# Side-chain replacements in a minibinder against RNA polymerase subunit sigma-70

The target is RNA polymerase subunit sigma-70, possibly a single domain of it: MTEDIIFKLKKLRLFDTIIKSKKEELTSLKSGIQRSPKFTDEPKSDSDSNSTENLNIKIIDKAREIEKEISNLYDERSELVAMIDQLNDPIETAVLRLFYVNGMTWKEISIELNGHQKTFQNVRKTGIQNLISIYSQNIHFK

The starting design is a minibinder of 88 residues: SDEADRRVMEFIWRLARRVAAIPDDPGVPLPALRIAEKLLSMLLGLGQSLSIPPEDARALERDLVQLILKLRRRIAAVRAASGDPPDQ

Co-folded model of the target and the binder:
Amino acid sequence: MTEDIIFKLKKLRLFDTIIKSKKEELTSLKSGIQRSPKFTDEPKSDSDSNSTENLNIKIIDKAREIEKEISNLYDERSELVAMIDQLNDPIETAVLRLFYVNGMTWKEISIELNGHQKTFQNVRKTGIQNLISIYSQNIHFK
Amino acid sequence: SDEADRRVMEFIWRLARRVAAIPDDPGVPLPALRIAEKLLSMLLGLGQSLSIPPEDARALERDLVQLILKLRRRIAAVRAASGDPPDQ
Repeated sequence: MTEDIIFKLKKLRLFDTIIKSKKEELTSLKSGIQRSPKFTDEPKSDSDSNSTENLNIKIIDKAREIEKEISNLYDERSELVAMIDQLNDPIETAVLRLFYVNGMTWKEISIELNGHQKTFQNVRKTGIQNLISIYSQNIHFK
Repeated sequence: SDEADRRVMEFIWRLARRVAAIPDDPGVPLPALRIAEKLLSMLLGLGQSLSIPPEDARALERDLVQLILKLRRRIAAVRAASGDPPDQ
């Protein structure tokens, strides 16, 4: 439980970059589909036509797989955000969201919340402890 | 804790292997390569913050640096082939 939450929070900071990487892969695949014209103004070999159509089918299937992976990452991100929002202290909630969800640096957080970086680094530690305490009370039953 | 950091290390390795599997062909677009390089750089920084055995930390850092350097050489080659000026 404790280790699972810590792992998920560290992973959460990477989500935006992972999603961007998958979106670039998706764009590259869709560009390949657009550049695979099939022309039928003359009699064509079944082998040639089937080979091109089979390649496009494989590209479409891969693109759908990547779209599902992106959707799953957004769902996991949403679940983790909802977990953070269970905190009772609004300052802890704000700091954890800005750091883990928005990916802000401690300098950016200190500017946003008008305070000292060390203060908010300590709030993060307390917020994580409180989050672990909430979910150690078997909230995971649901 | 040490268990969470071992899971993070395993996640880093798993994700780095997926980046290493990007086909080594000239059709891979430059933005995809740049995002992959940024991801590896973020994984390197995360790995350096872990409380893991020193031999594992060194192996992880070595592997990630090798992948980053390989990817940077590939980016430079793609930019040169497109007529872009070299990084100055």

The site is a helical stretch of the target running from Glu3 to Ser28. It mixes hydrophobic side chains, such as Phe7, Leu14 and Ile18, with acidic, basic and small polar ones. All structures and outcomes here are computed, and none is confirmed by experiment.

Each variant is compared with the parent sequence, meaning the best design up to that point, and every replacement is in the binder. The first parent is the starting design, which cannot be placed reliably on the target.

## R7G and F11Y

Would the R7G/F11Y variant outcompete the parent sequence for the target?

No, it is predicted to lose. In the binder's first helix, Arg7 gives up its charged side chain and Phe11 gains a hydroxyl. Glycine tends to destabilize helices, which may contribute, but neither design has a dependable pose from which to read contacts.

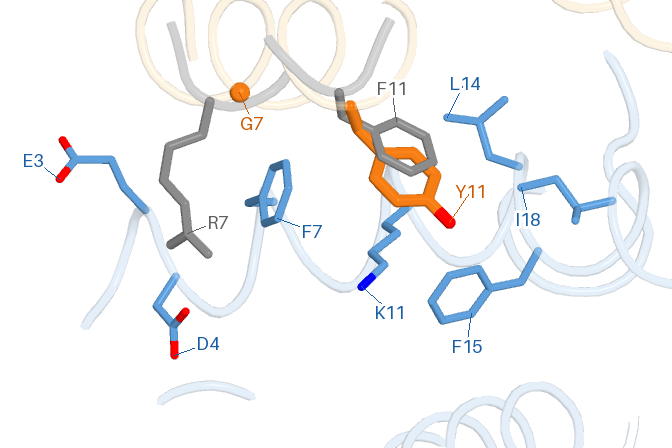
R7G and F11Y are shown with old side chains in gray, new ones in orange and target residues, including Asp4, Phe7 and Leu14, in blue. Dashes in these pictures mark polar contacts in a single prediction; the text counts only contacts that most of the models share.

## R7M and K38N

Does pairing R7M with K38N raise, lower or preserve binding?

It lowers predicted binding. Methionine at position 7 and asparagine at position 38, in the binder's second helix, each remove a positive charge. With the placement still uncertain, the loss cannot be traced to either one.

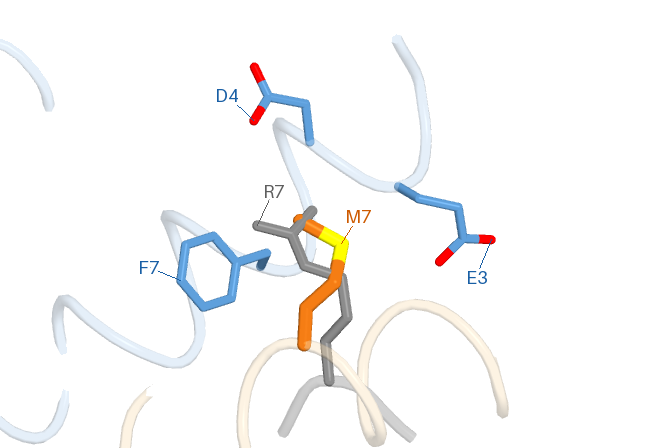
R7M is shown with target Glu3, Asp4 and Phe7.

## F11Y and P31Y

What's the binding verdict on F11Y with P31Y?

Unfavorable: weaker binding is expected. The binder's ring at position 11 becomes more polar, and a bulky aromatic replaces rigid Pro31 in the second helix. No trustworthy contacts are available to explain the result.

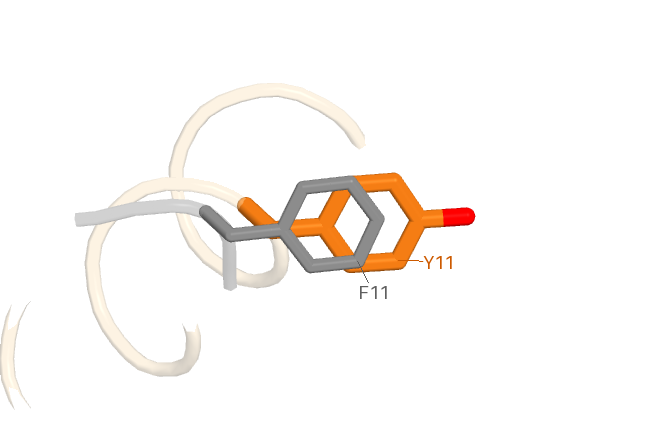
F11Y is shown with the parent superimposed on the variant's pose and no target residue near enough to draw.

## F11K and L43V

Would a variant carrying F11K and L43V beat the parent sequence to the target?

No, the prediction favors the parent. Binder Phe11 becomes a flexible cation, while Leu43 in the second helix becomes shorter and beta-branched. Lost hydrophobic surface is a possible cause, though neither design settles convincingly on the target.

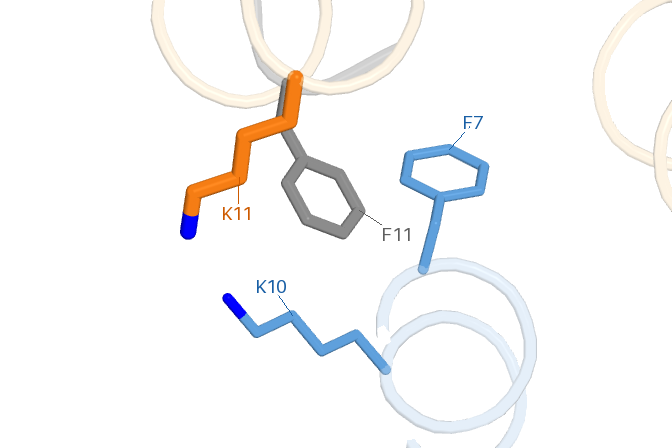
F11K is shown with target Phe7 and Lys10, the parent overlaid on the variant's pose.

## A4E and F11M

Do A4E and F11M together strengthen, weaken or preserve binding?

They weaken it in the prediction. The binder's first helix gains a carboxylate in place of small Ala4 and trades the Phe11 ring for a flexible chain. The pose remains unresolved, and the two effects cannot be separated.

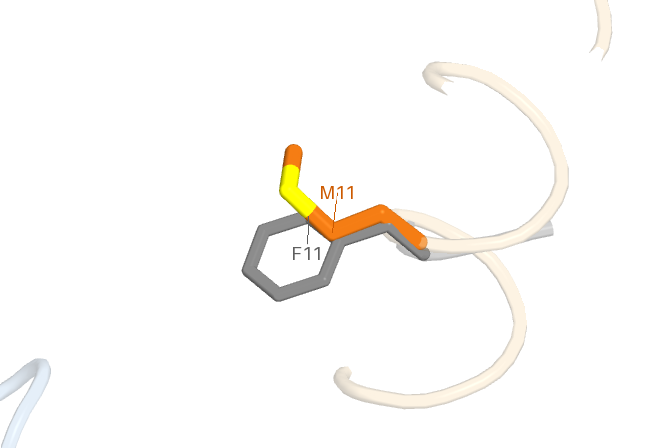
F11M is shown with the parent overlaid on the variant's pose and no target residue within drawing range.

## R7Y

What's the verdict on R7Y alone?

Unfavorable: modelled binding is weaker. This variant isolates binder position 7, where arginine fares better than a neutral aromatic. Its charge or reach may matter, although no reliable contacts confirm this.

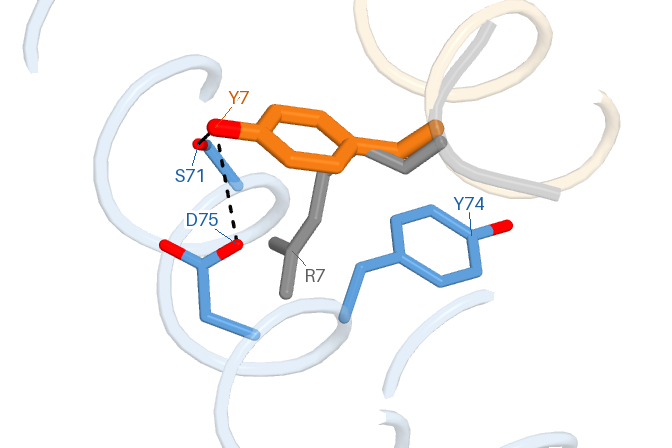
R7Y is shown with target Ser71, Tyr74 and Asp75, the parent superimposed on the variant's pose.

## L39V

Would the L39V variant outcompete the parent sequence?

No, it is expected to lose. Valine keeps position 39 in the binder's second helix hydrophobic, but it is shorter than leucine and less suited to a helix. Without a settled pose, either property could be responsible.

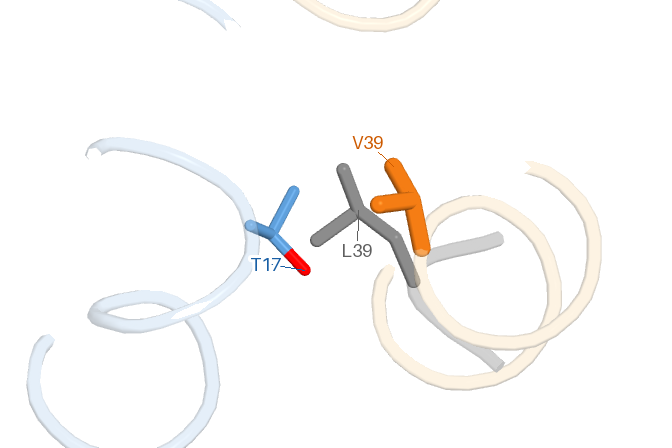
L39V is shown with target Thr17, the parent overlaid on the variant's pose.

## D5S

Does D5S raise, lower or preserve binding to the target?

It lowers computed binding. Serine removes a negative charge near the start of the binder's first helix. Aspartate could be stabilizing that helix end or attracting a basic target residue, but the uncertain placement leaves this open.

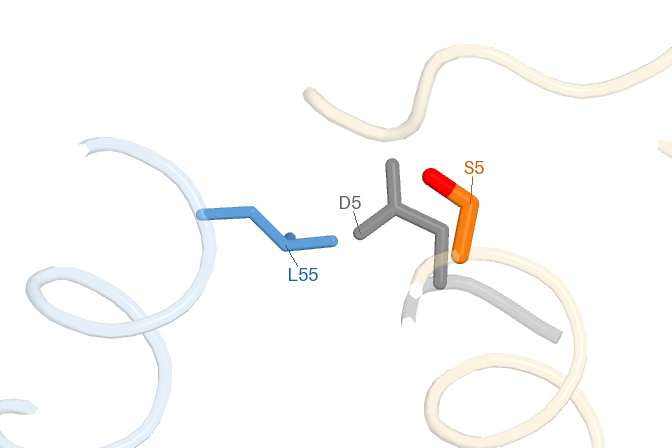
D5S is shown with target Leu55, the parent superimposed on the variant's pose.

## V8K

What's the binding verdict on V8K?

Unfavorable: binding is predicted to weaken. A compact hydrophobic residue in the binder's first helix becomes long and charged, which would be costly if it were buried. No dependable pose tests that idea, and the starting design remains the parent sequence.

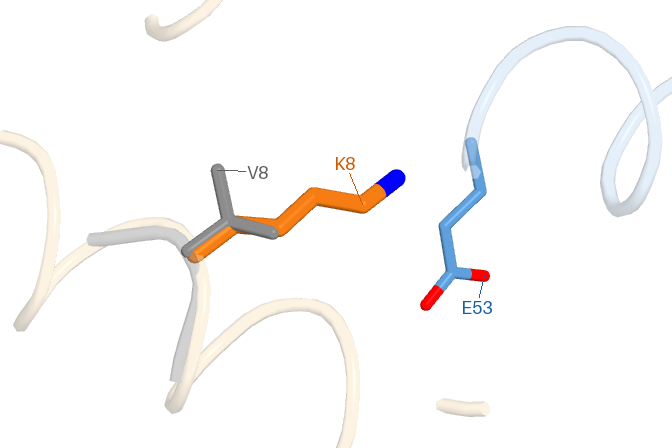
V8K is shown with target Glu53, the parent overlaid on the variant's pose.

## I35A and M42K

Would the I35A/M42K variant outcompete the parent sequence for the target?

Yes, it is predicted to win by a wide margin, and the binder now takes a well-defined position. In its second helix, Ala35 sits against target Ser21 and Glu24, while Lys42 lies against target Thr17.

Alanine may let the helices approach where isoleucine is too bulky. Lysine offers a hydrocarbon stem for packing and a charged tip that can stay in water, which may suit this polar patch. Neither replacement is tested alone, so the gain belongs to the pair, and both are carried forward.

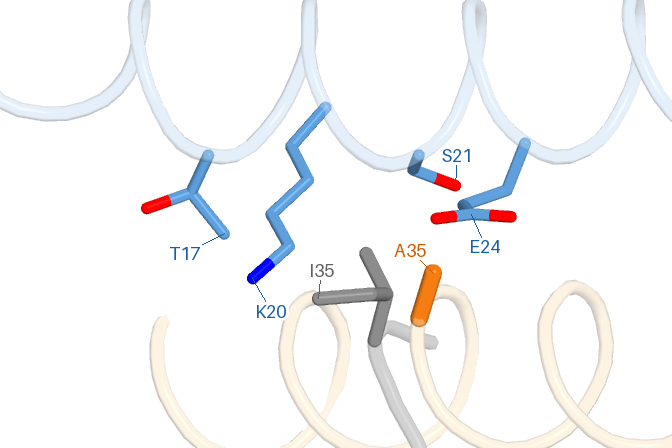
I35A is shown with target Thr17, Lys20, Ser21 and Glu24.

## S1R and R7F

Does combining S1R with R7F raise, lower or preserve binding?

It lowers predicted binding sharply. In the parent, Ser1 at the binder's tip hydrogen-bonds to target Glu3, and binder Arg7 forms a salt bridge with target Asp4 while resting against target Phe7. The variant can no longer be placed reliably.

Phenylalanine cannot form that salt bridge, which would fit the earlier losses at position 7, though replacing Ser1 may also contribute. Neither replacement is kept.

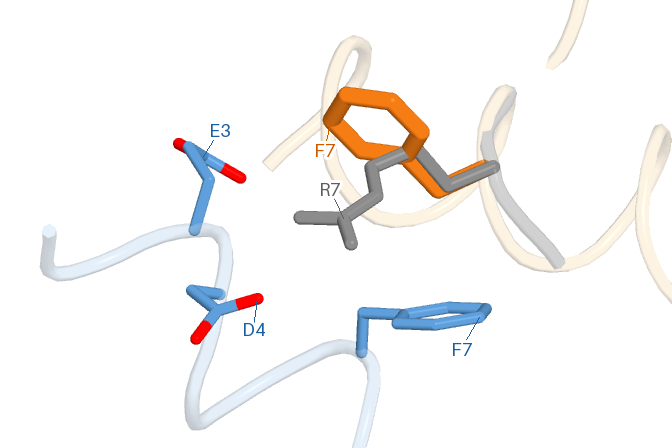
R7F is shown with target Glu3, Asp4 and Phe7, the variant overlaid on the parent's pose.

## R7W and L46F

What's the verdict on R7W together with L46F?

Strongly unfavorable: much weaker binding is expected, and the pose becomes uncertain. Tryptophan removes the charge that binder Arg7 presents to target Asp4. In the binder's second helix, Leu46 normally meets target Leu14, and a wider, rigid ring may fit poorly there. Either change could account for the loss, and the parent stands.

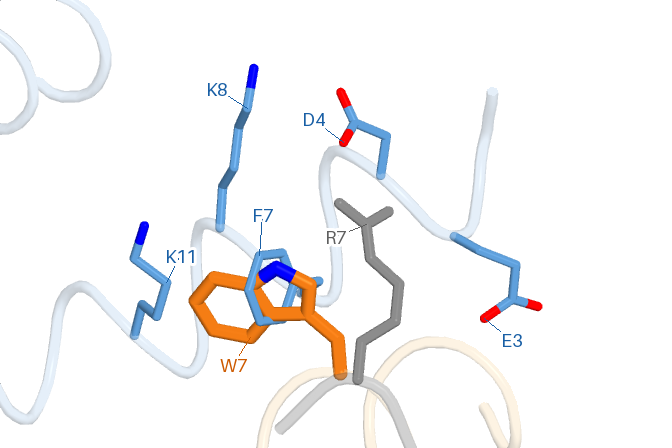
R7W is shown with target residues including Asp4, Phe7 and Lys11, the variant superimposed on the parent's pose.

## F11Y and I22K

Would a variant with F11Y and I22K outcompete the parent sequence?

No, it is predicted to fall far behind. Binder Phe11 nestles among target Phe7, Lys11, Leu14 and Ile18. Tyrosine loses Leu14 while keeping the others, perhaps because its hydroxyl is awkward to bury in a largely nonpolar patch.

Position 22, also in the binder's first helix, makes no consistent target contact as isoleucine or lysine, but it could act through the fold. A salt bridge from binder Arg18 to target Glu69 also disappears. The blame cannot be assigned to one replacement, and both are dropped.

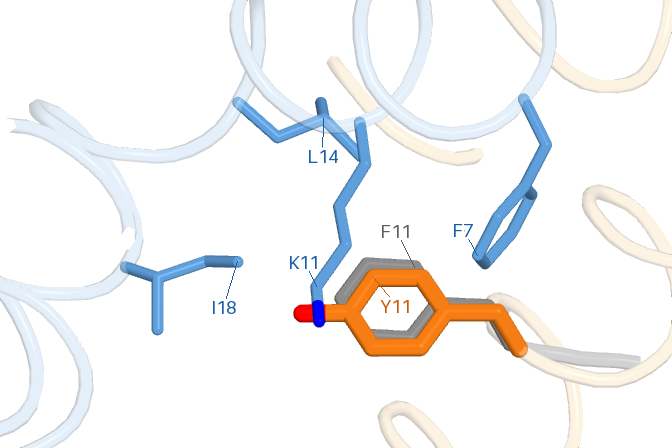
F11Y is shown with target Phe7, Lys11, Leu14 and Ile18.

## S49E

Does S49E raise, lower or preserve binding to the target?

It raises predicted binding. Neither serine nor glutamate at this position in the binder's second helix touches the target consistently, so direct contacts do not explain the gain. Longer-range attraction to the site's basic residues is one possibility. Glu49 joins the parent sequence.

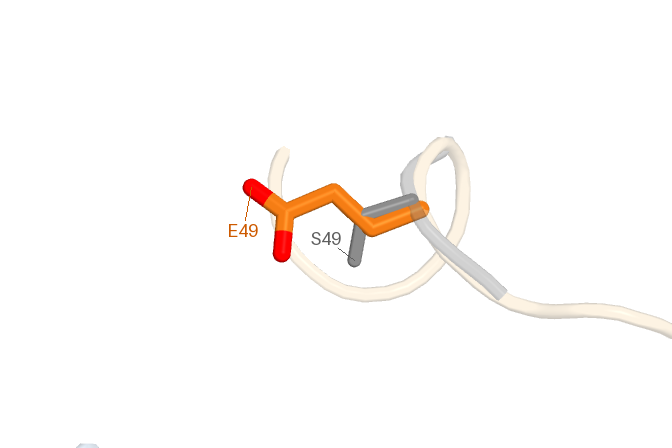
S49E is shown with no target residue close enough to draw.

## R18E and A32R

What's the binding verdict on R18E with A32R?

Favorable: modelled binding is stronger. In the binder's first helix, Arg18 pairs with target Glu69 but lies close to the like charges of target Lys22 and Lys62. Glu18 gives up that pairing and forms a salt bridge with Lys22, apparently turning a repulsion into an attraction.

In the binder's second helix, Ala32 touches target Glu24. The longer Arg32 keeps that contact and also reaches target Glu25, lying against it and forming a salt bridge. Meanwhile, binder Phe11 loses touch with target Phe7. Better charge matching plausibly outweighs this, though each replacement's share is unknown. Both are carried forward.

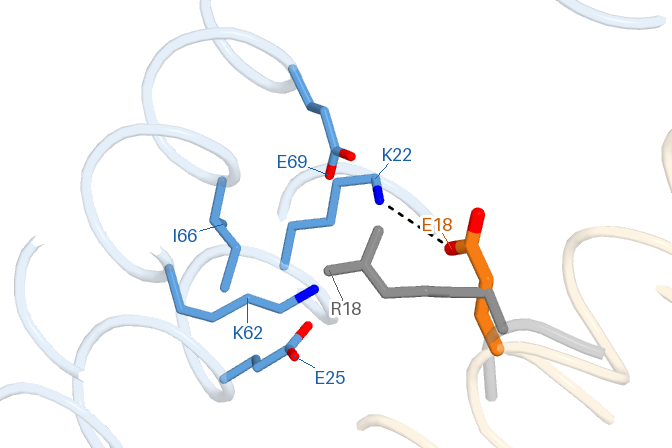
R18E is shown with target Lys22, Glu25, Lys62, Ile66 and Glu69.

## A4M and L39H

Would the A4M/L39H variant beat the parent sequence to the target?

No, it is expected to lose heavily, and its placement is unreliable. In the parent, binder Ala4 tucks against target Ile6 and Phe7 and makes a backbone hydrogen bond to target Glu3. Binder Leu39 fits against target Thr17, Ile18 and Ser21.

Methionine may crowd the close approach at position 4, as glutamate might in the earlier A4E variant. Histidine is flatter and more polar than leucine and may fill its space poorly. Either could drive the loss, and neither is kept.

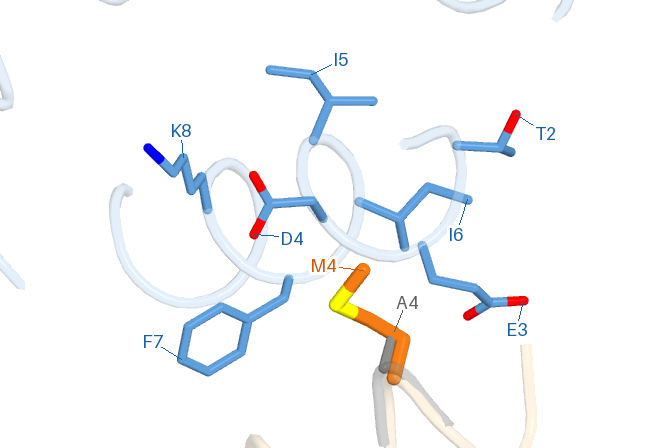
A4M is shown with target residues including Glu3, Ile6 and Phe7, the variant overlaid on the parent's pose.

## The resulting design

The best design overall carries R18E, A32R, I35A, M42K and S49E: SDEADRRVMEFIWRLAREVAAIPDDPGVPLPRLRAAEKLLSKLLGLGQELSIPPEDARALERDLVQLILKLRRRIAAVRAASGDPPDQ

It is predicted to bind far better than the starting design, and its interface is modelled with confidence.

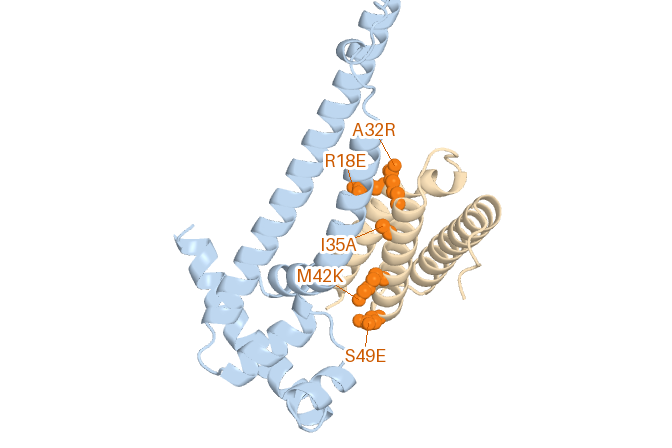
The whole complex is shown with the target in pale blue, the binder in pale orange and side chains that differ from the start as orange spheres.

## What this target wants from a binder

The predictions favor two binder helices presenting a hydrophobic face to the site. From the first, Val8 meets target Phe7 and Lys10, Phe11 covers target Lys11, Leu14 and Ile18, and Leu15 also touches Ile18. From the second, Leu39 lies against target Thr17, Ile18 and Ser21, while Leu43 and Leu46 meet target Leu14. Small side chains appear to suit binder positions 4 and 35, and the largest predicted gain comes with Ala35 and Lys42 together.

Around that face, the predictions favor complementary charges. In the final model, binder Asp5 pairs with target Lys10, binder Arg7 with target Asp4, binder Glu18 with target Lys22, and binder Arg32 with target Glu25. Binder Glu49 pairs with target Arg13, a contact not seen when it is first introduced.

The predictions disfavor tyrosine in place of binder Arg7, serine in place of Asp5, lysine in place of Val8 and valine in place of Leu39, each tested alone on the starting design. Variants that replace binder Phe11, enlarge Ala4, or alter Leu43 or Leu46 also lose, though always alongside another replacement. The favored design keeps its nonpolar face intact, avoids bulk where the helices meet closely, and sets opposite charges against the target's flanking residues.